# Antibody Fv variants against an HTH cro/C1-type protein

The target was an HTH cro/C1-type domain-containing protein from Pseudohongiella.

Target sequence: MAIANMKRAALSATEREDFLRQQLLQTLTGRISEGELLRRLRKGILGLNQSEFAKIAGIARRSLSDLENDRGPATSATLNAAFGIFGIRLGLLPMNAELTKLLFSDFQAEEELPYQIRRFKEAKQGAVRAS

Starting Fv, numbered sequentially along each chain: VH: QVQLQQSGAELMKPGASVKISCKATGYKFAIFFMEWVKQRPGHGLEWIGEIFLLTGNTHYNEKFKGKATFTADKSSNTAYMQLSSLTSEDSAVYYCARNGLFLSDGPGYWGQGTSVTVSS VL: DIKMTQSPSSMYASLGERVTITCKASQDISNYLNWFQQKPGKSPKTLIYRSSKLADGVPSRFSGSGSGQDYSLTISSLEYEDMGIYYCLQMYKIPYTFGSGTKLEIK

Predicted structure:
């Protein structure tokens, strides 16, 4: 629904953030793959084709295509380069659902957590700098 | 570090057009929106619109459609705003400001402002 | 368009006083509100983003709060350098809209 109804040029900063949160949640709950997530973010937030996006991310177009189509393993470097455009990096999450719920409850209680995450926005981020 | 440098002050006659530039430095690719803001004495701040530097896509405040036109040169990371058919109502300081893709990316950066004066 | 009603339009306060400036949105904007300070002859400077997050380099005496339609900027202990005009901005929906500003002067 959200992807089909949004015009890329018309989204506010808030609407782009809401879209990211919605898509990421679907990925974390297993409803879509990481490849589908990347495809949706590339198209829905940036409106770029694969060739344009691969150039910005500093990865081969074929690697991007393989990643988006869930073909073969991707390196951590490729994943971080592509998702880094959106301020997302590879991270560790528990496989245990109850532990994951406790972790996110702790995130909601933790006032300083945004400062640790803020380092994505330093000049070294792929979106603002070449990786 | 990101820096925004705007073009200098302009003294214009009614009916003319003016083009203001805003050059962004401190990054390789312009994956951000450049916001344009008008400030007249006694009228506060008004959002004119924005351009996504990477693609050139624009969103205009309806109030400024036909008045303002945004363009960008992504090879130099420079955004432009052209104001057409100038009147005294267009006399103001115009700011560019940079915003990331998401509100939670933190605060934007502001240019130093460009004064446009339209004299009769 | 979302209207932002900012108050007061101007105020005087003494050094060391607690100062509160408010913005009311014409609809729920879900904390998508920024606060800016503008000193004479200068461009605006972001103080607070997403209603309560302090921008880098901004003194901790500044804080933001609120939700829904009602938002506040607080300066816990006014300093001379805090003189200027304060603006709120909603970024919930295009067109983004500013409050009318609050001129803060020190008596």
């Amino acid at each position: 629904m959200a992807i089909a109804n949004m015009k890329r040029a018309a989204l506010s900063a808030t609407e782009r953030e809401d879209f990211l949160r919605q898509q990421l949640l679907q990925t974390l709950t297993g409803r879509i793959s990481e490849g589908e997530l990347l495809r949706r973010l590339r198209k829905g937030i940036l409106g770029l084709n694969q060739s344009e996006f691969a150039k910005i991310a500093g990865i081969a177009r074929r690697s991007l295509s393989d990643l988006e189509n869930d073909r073969g393993p991707a390196t951590s470097a490729t994943l971080n380069a592509a998702f880094g455009i959106f301020g997302i990096r590879l991270g560790l999450l528990p496989m245990n659902a109850e532990l994951t719920k406790l972790l996110f409850s702790d995130f909601q209680a933790e006032e300083e957590l945004p400062y640790q995450i803020r380092r994505f926005k330093e000049a070294k981020q792929g979106a603002v700098r070449a990786s | 570090q990101v820096q925004l440098q705007q073009s200098g002050a302009e003294l214009m006659k009614p009916g003319a057009s003016v083009k203001i530039s805003c050059k962004a430095t401190g990054y390789k690719f312009a994956i951000f929106f450049m916001e344009w803001v008008k400030q007249r004495p006694g009228h506060g701040l008004e959002w004119i619109g924005e351009i996504f530097l990477l693609t050139g896509n624009t969103h205009y405040n309806e109030k400024f459609k036909g008045k303002a036109t945004f363009t960008a040169d992504k090879s130099s990371n420079t955004a432009y705003m052209q104001l057409s058919s100038l009147t005294s109502e267009d006399s103001a300081v115009y700011y560019c400001a940079r915003n990331g893709l998401f509100l939670s990316d933190g605060p934007g950066y502001w240019g130093q402002g460009t004064s446009v004066t339209v004299s009769s | 368009d979302i209207k932002m009603t900012q108050s007061p339009s101007s105020m005087y306060a003494s050094l060391g006083e607690r100062v509160t400036i408010t913005c009311k949105a014409s609809q729920d904007i879900s904390n998508y509100l920024n606060w800016f300070q503008q000193k004479p002859g200068k461009s605006p400077k972001t103080l607070i983003y997403r209603s309560s997050k302090l921008a880098d380099g901004v003194p901790s005496r500044f804080s933001g709060s609120g939700s829904g339609q009602d938002y506040s900027l607080t300066i816990s202990s006014l300093e001379y350098e805090d003189m200027g005009i304060y603006y709120c901005l909603q970024m919930y929906k295009i067109p983004y809209t500013f409050g009318s500003g609050t001129k803060l002067e020190i008596k």

All structures and effects described here were model predictions, and none was tested experimentally.

## Heavy-chain F to V at position 29 and F to W at 52

Heavy-chain F29 packed against target I56, and F52 against target L46. Predicted engagement waned, leaving the starting design as the running best. No reliable pose emerged; resizing these hydrophobic side chains may have spoiled their fit.

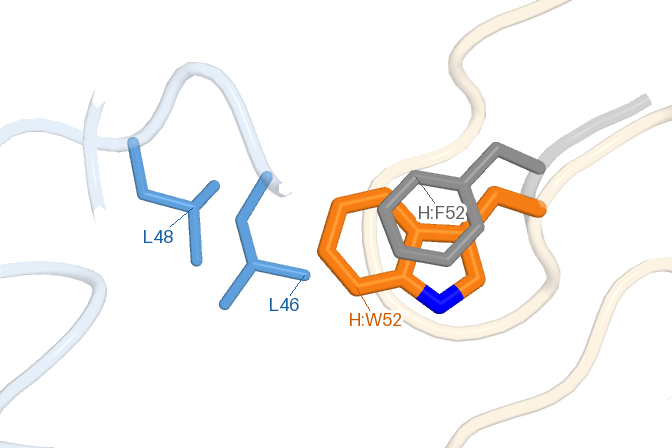
Heavy-chain F to W at 52 near target L46 and L48, with the old side chain gray, the new orange and the target blue. Dashes in these pictures mark polar contacts in a single prediction; the discussion ignores those that don't recur across predictions.

## Heavy-chain F to N at position 102; light-chain I to T at 94

F102, in CDR-H3, lay against target R16, E17, L20, I45 and F86, while I94 touched target S12. The predicted interface was far poorer and could not be placed confidently. A small, polar asparagine probably could not replace the ring's broad packing, although neither mutation was isolated.

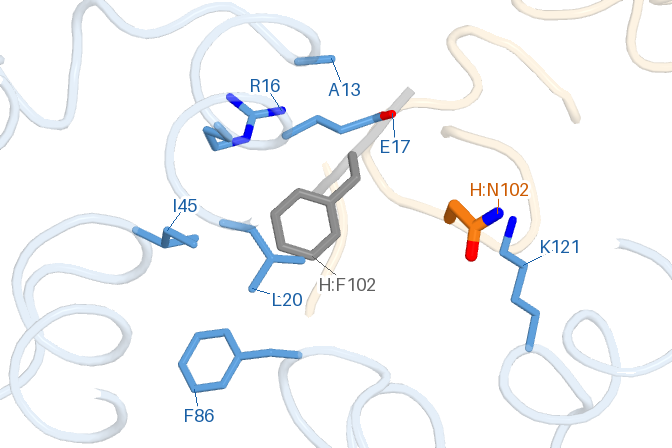
Heavy-chain F to N at 102, overlaid on the earlier pose, near target R16, E17, L20, I45 and F86.

## Heavy-chain L to R at position 103; light-chain L to Y at 54

The L103 backbone hydrogen-bonded to target E17; light-chain L54 had no stable contact. The pair was predicted to make the binder less potent. Without a dependable pose, the cause remained unclear.

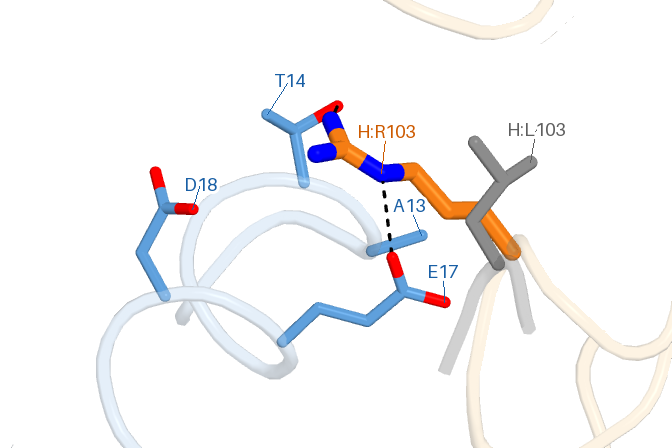
Heavy-chain L to R at 103 near target A13, T14, E17 and D18.

## Heavy-chain H to M at position 59; light-chain M to Y at 91

H59 packed on target A9 and A10 and hydrogen-bonded to their backbone, while the M91 backbone bonded to target T14. The variant looked comparable in the model and was not kept. M59 packed on target A10 and L11, perhaps offsetting the lost bonds, and Y91 retained the backbone bond.

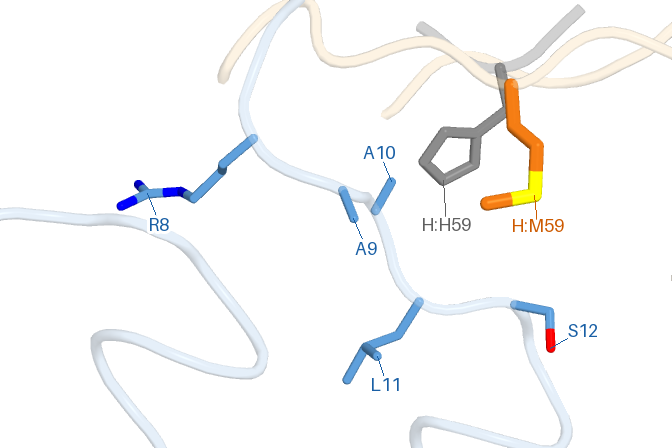
Heavy-chain H to M at 59 near target A9, A10 and L11.

## Heavy-chain L to V at position 101 and G to Q at 106

L101 packed against target I45 and L46 and bonded through its backbone to target R16; G106 made no steady contact. The modelled grip stayed about the same, and the running best stood. Q106 gained no partner, and V101 kept only the backbone bond, suggesting that the leucine's packing was dispensable.

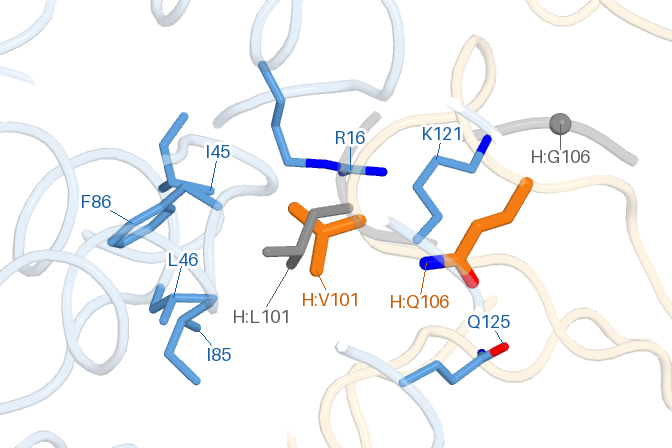
Heavy-chain L to V at 101 and G to Q at 106 near target R16, I45 and L46.

## Heavy-chain Y to T at position 27, L to E at 101, L to I at 103 and S to Y at 104

Y27 had no stable contact, L101 met target R16, I45 and L46, and both L103 and S104 hydrogen-bonded to target E17. Predicted binding suffered greatly, with no credible pose. A charge beside hydrophobic residues, or a bulky ring replacing serine, could have disrupted CDR-H3.

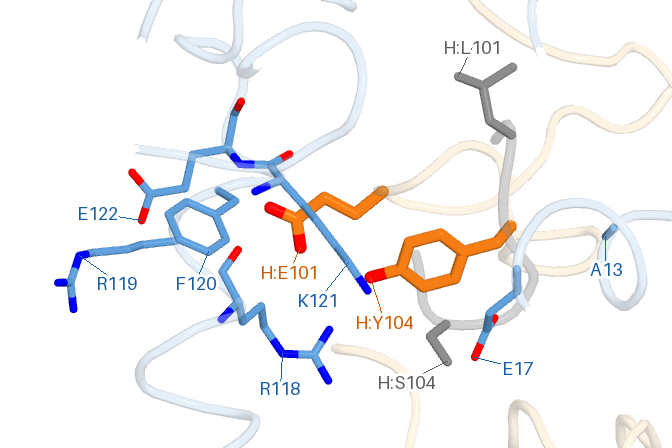
Heavy-chain L to E at 101 and S to Y at 104, overlaid on the earlier pose, near target A13 and E17.

## Heavy-chain G to R at position 26 and Y to L at 27

Neither CDR-H1 residue touched the target steadily. Predicted engagement intensified, and this variant became the running best. The new residues also lacked firm contacts, but the pose shifted: heavy-chain L103 reached target A13, and light-chain Y32 exchanged target D18 for E17. The benefit was presumably indirect.

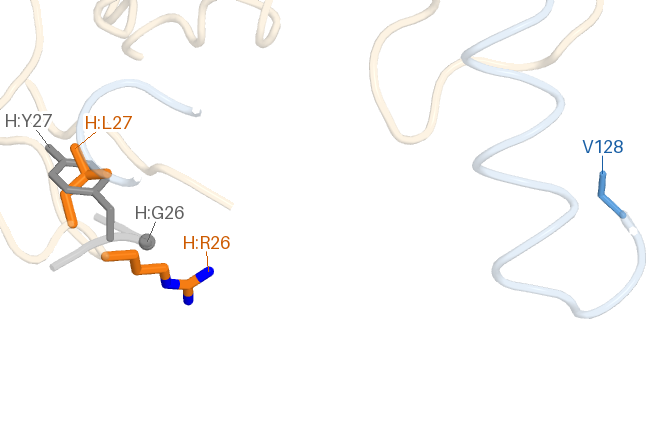
Heavy-chain G to R at 26 and Y to L at 27 near target V128.

## Heavy-chain F to Y at position 33, L to V at 54 and T to N at 55; light-chain I to N at 94

On the target, F33 packed against R16, L54 against L48 and I56, and I94 against S12, while T55 grazed L46. The predicted interface surpassed the running best, and all four mutations were carried forward. Y33 added a hydrogen bond to target R16, and N55 one to the target L46 backbone. These plausibly outweighed V54 losing target I56 and N94 losing contact.

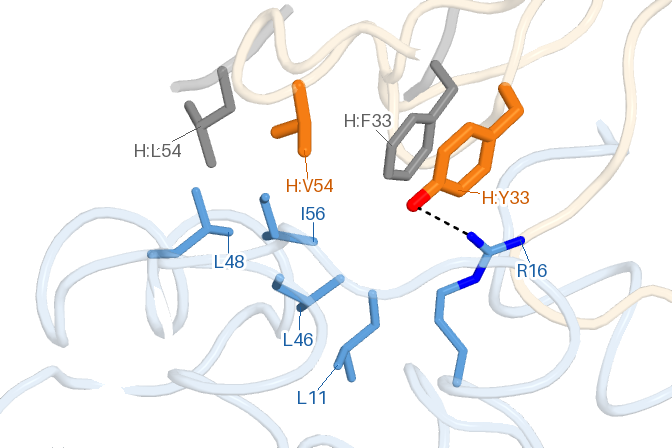
Heavy-chain F to Y at 33 and L to V at 54 near target R16, L48 and I56.

## Heavy-chain R to G at position 26 and D to Q at 105

R26 brushed target A127 and V128, and D105 formed a salt bridge with target K121. The mutations were expected to lower potency and were discarded. Both positions lost contact, the pose moved, and heavy-chain S104 lost its side-chain bond to target E17. Removing the charge pair may have contributed.

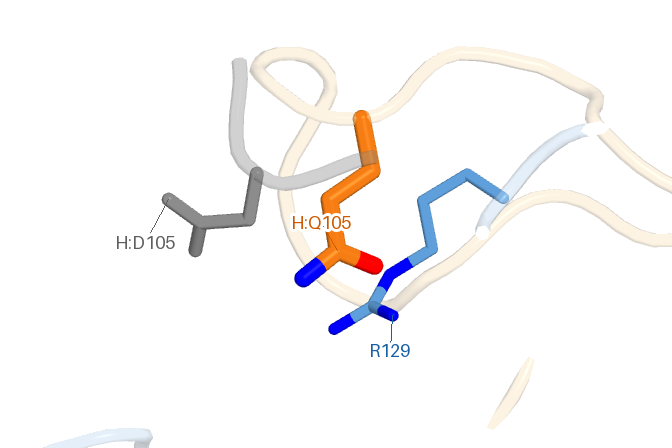
Heavy-chain D to Q at 105 near target R129, with the old binder overlaid on the new pose.

## Heavy-chain F to L at position 52; light-chain S to N at 52

Heavy-chain F52 rested on target L46; light-chain S52 had no steady partner. In the model, this variant looked like a step backward. N52 remained unengaged and L52 merely skimmed target I45, suggesting that the ring covered this hydrophobic patch better.

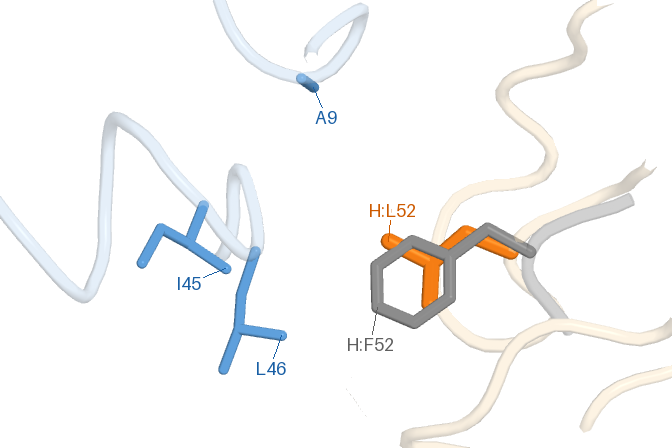
Heavy-chain F to L at 52 near target A9, I45 and L46.

## Heavy-chain K to Y at position 28 and Y to W at 33; light-chain R to K at 50 and Y to A at 96

Y33 packed on and bonded to target R16, R50 paired with target E17, and K28 and Y96 grazed target G126 and A13, respectively. The computed grip loosened. Y28 reached target A127, but W33 kept only its packing, and K50 and A96 made no stable contact. The lost hydrogen bond and salt bridge were likely causes.

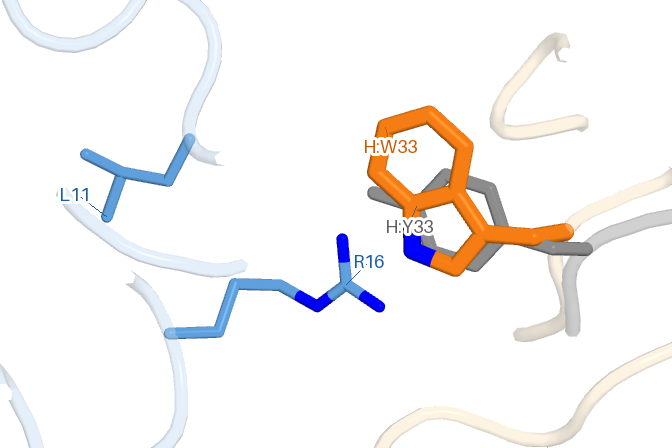
Heavy-chain Y to W at 33 near target L11 and R16.

## Heavy-chain Y to A at position 33 and F to L at 102; light-chain Y to W at 32 and M to F at 91

Y33 held target R16, F102 covered the patch around target L20, Y32 engaged target T14 and E17, and M91 brushed target A13 and T14. The mutations seemed to hurt predicted binding severely, leaving no trustworthy pose. Removing two rings around target R16 was a plausible cause.

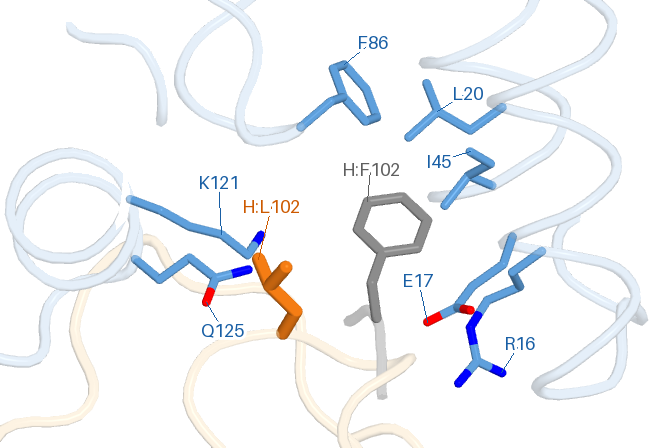
Heavy-chain F to L at 102, overlaid on the earlier pose, near target R16, E17, L20, I45 and F86.

## Heavy-chain L to Y at position 27, V to P at 54 and L to V at 103; light-chain Y to F at 32

On the target, L27 grazed A127, V54 touched L48, L103 met A13 and E17, and Y32 engaged T14 and E17. Predicted engagement waned sharply. The pose shifted and Y27 lost contact, though P54 and V103 preserved their predecessors' contacts. F32, lacking the hydroxyl, lost target E17, which may explain part of the decline.

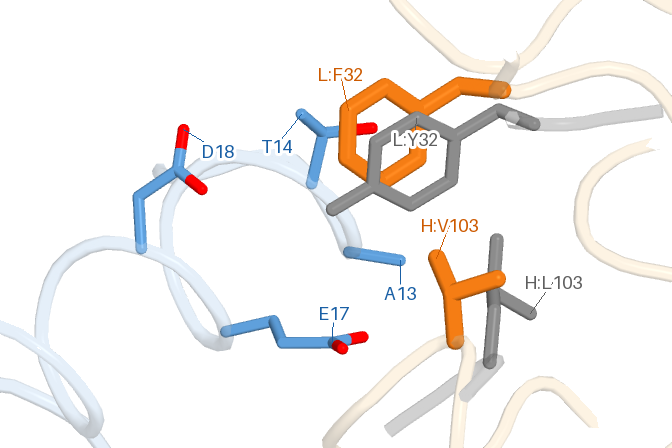
Heavy-chain L to V at 103 and light-chain Y to F at 32 near target A13, T14 and E17.

## Heavy-chain F to L at position 29, H to I at 59 and L to R at 103; light-chain Y to D at 32

F29 packed on target I56, H59 skimmed target A10 to S12, and L103 and Y32 both bonded to target E17. The computed interface fell far below the running best. In a shifted pose, L29 retained target I56, I59 packed on target A10, and D32 bonded to target T14. R103 formed a salt bridge with target E17, but light-chain R50 lost its own. An aspartate near that glutamate was possibly unfavorable.

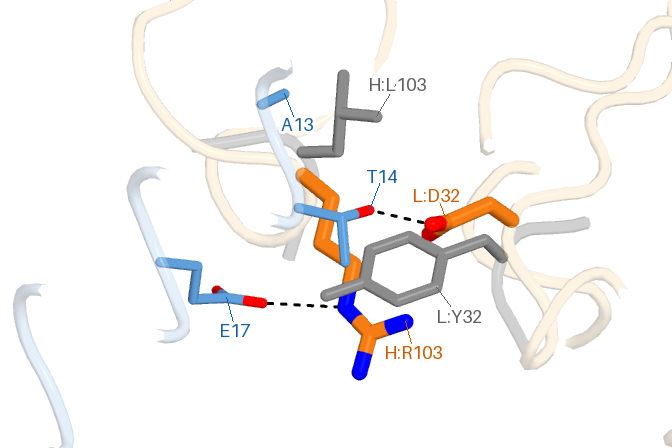
Heavy-chain L to R at 103 and light-chain Y to D at 32 near target A13, T14 and E17.

## Heavy-chain K to N at position 28; light-chain Y to W at 96

K28 and Y96 only brushed target G126 and A13, respectively. The pair was predicted to raise potency and entered the running best. N28 had no steady contact and W96 still only grazed target A13, so the contacts did not explain the gain.

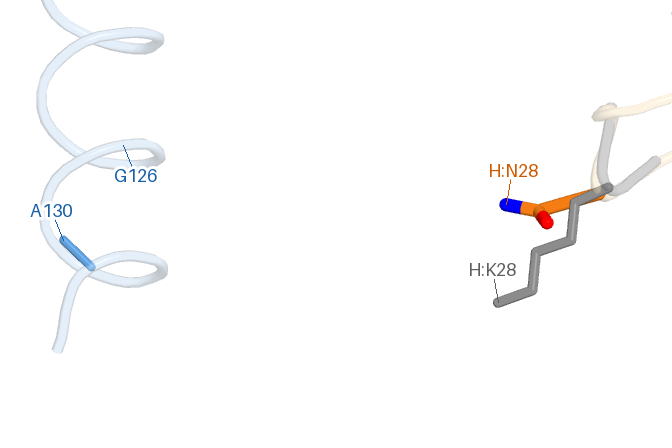
Heavy-chain K to N at 28 near target G126 and A130.

## Heavy-chain F to I at position 29 and V to M at 54

F29 lay against target I56, and V54 against target L48. The variant appeared equivalent in the model and was not adopted. I29 retained target I56 and M54 reached both residues, suggesting some latitude among sizeable hydrophobic side chains.

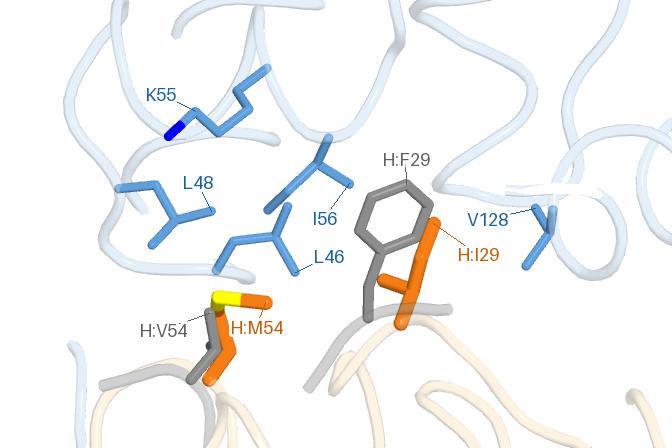
Heavy-chain F to I at 29 and V to M at 54 near target L48 and I56.

## Heavy-chain F to A at position 29; light-chain W to E at 96

F29 packed on target I56, while W96 grazed target A13. The predicted grip loosened greatly. A29 scarcely reached target I56 and E96 had no stable contact. Lost hydrophobic bulk, or a charge introduced near the junction of the two chains, may have been responsible.

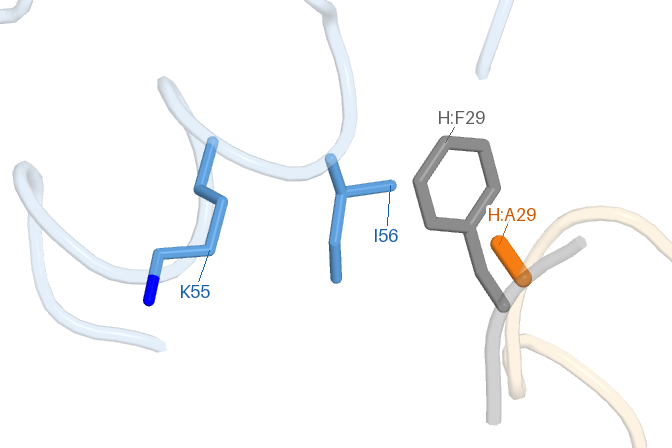
Heavy-chain F to A at 29 near target K55 and I56.

## The final design and the target's preferences

The best design carried heavy-chain R26, L27, N28, Y33, V54 and N55 with light-chain N94 and W96. Its predicted binding far exceeded that of the starting Fv, although its interface was only moderately certain.

Final sequence: VH: QVQLQQSGAELMKPGASVKISCKATRLNFAIFYMEWVKQRPGHGLEWIGEIFLVNGNTHYNEKFKGKATFTADKSSNTAYMQLSSLTSEDSAVYYCARNGLFLSDGPGYWGQGTSVTVSS VL: DIKMTQSPSSMYASLGERVTITCKASQDISNYLNWFQQKPGKSPKTLIYRSSKLADGVPSRFSGSGSGQDYSLTISSLEYEDMGIYYCLQMYKNPWTFGSGTKLEIK

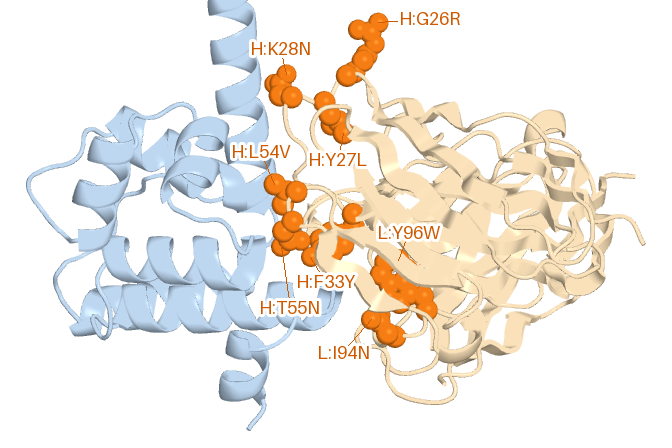
The final complex, with the target pale blue, the binder pale orange and the mutated side chains as orange spheres.

Because mutations always came in groups, individual preferences remained inferences. The predictions favored heavy-chain F102 across target R16, E17, L20, I45 and F86, and a hydrogen-bonding tyrosine at heavy-chain 33 beside target R16. Target E17 was best served by heavy-chain S104, the L103 backbone, and light-chain Y32 and R50. Target L46, L48 and I56 suited heavy-chain F52 and hydrophobic residues at heavy-chain 29, 31 and 54, with N55 bonding to the target backbone.

The predictions disfavored variants that removed the ring at heavy-chain 52 or 102, shrank heavy-chain 29 to valine or alanine, neutralized heavy-chain D105, or replaced the side chains bonding to target R16 and E17. Variants with arginine at heavy-chain 103, or acids at heavy-chain 101 or light-chain 32 or 96, also fared worse in the model.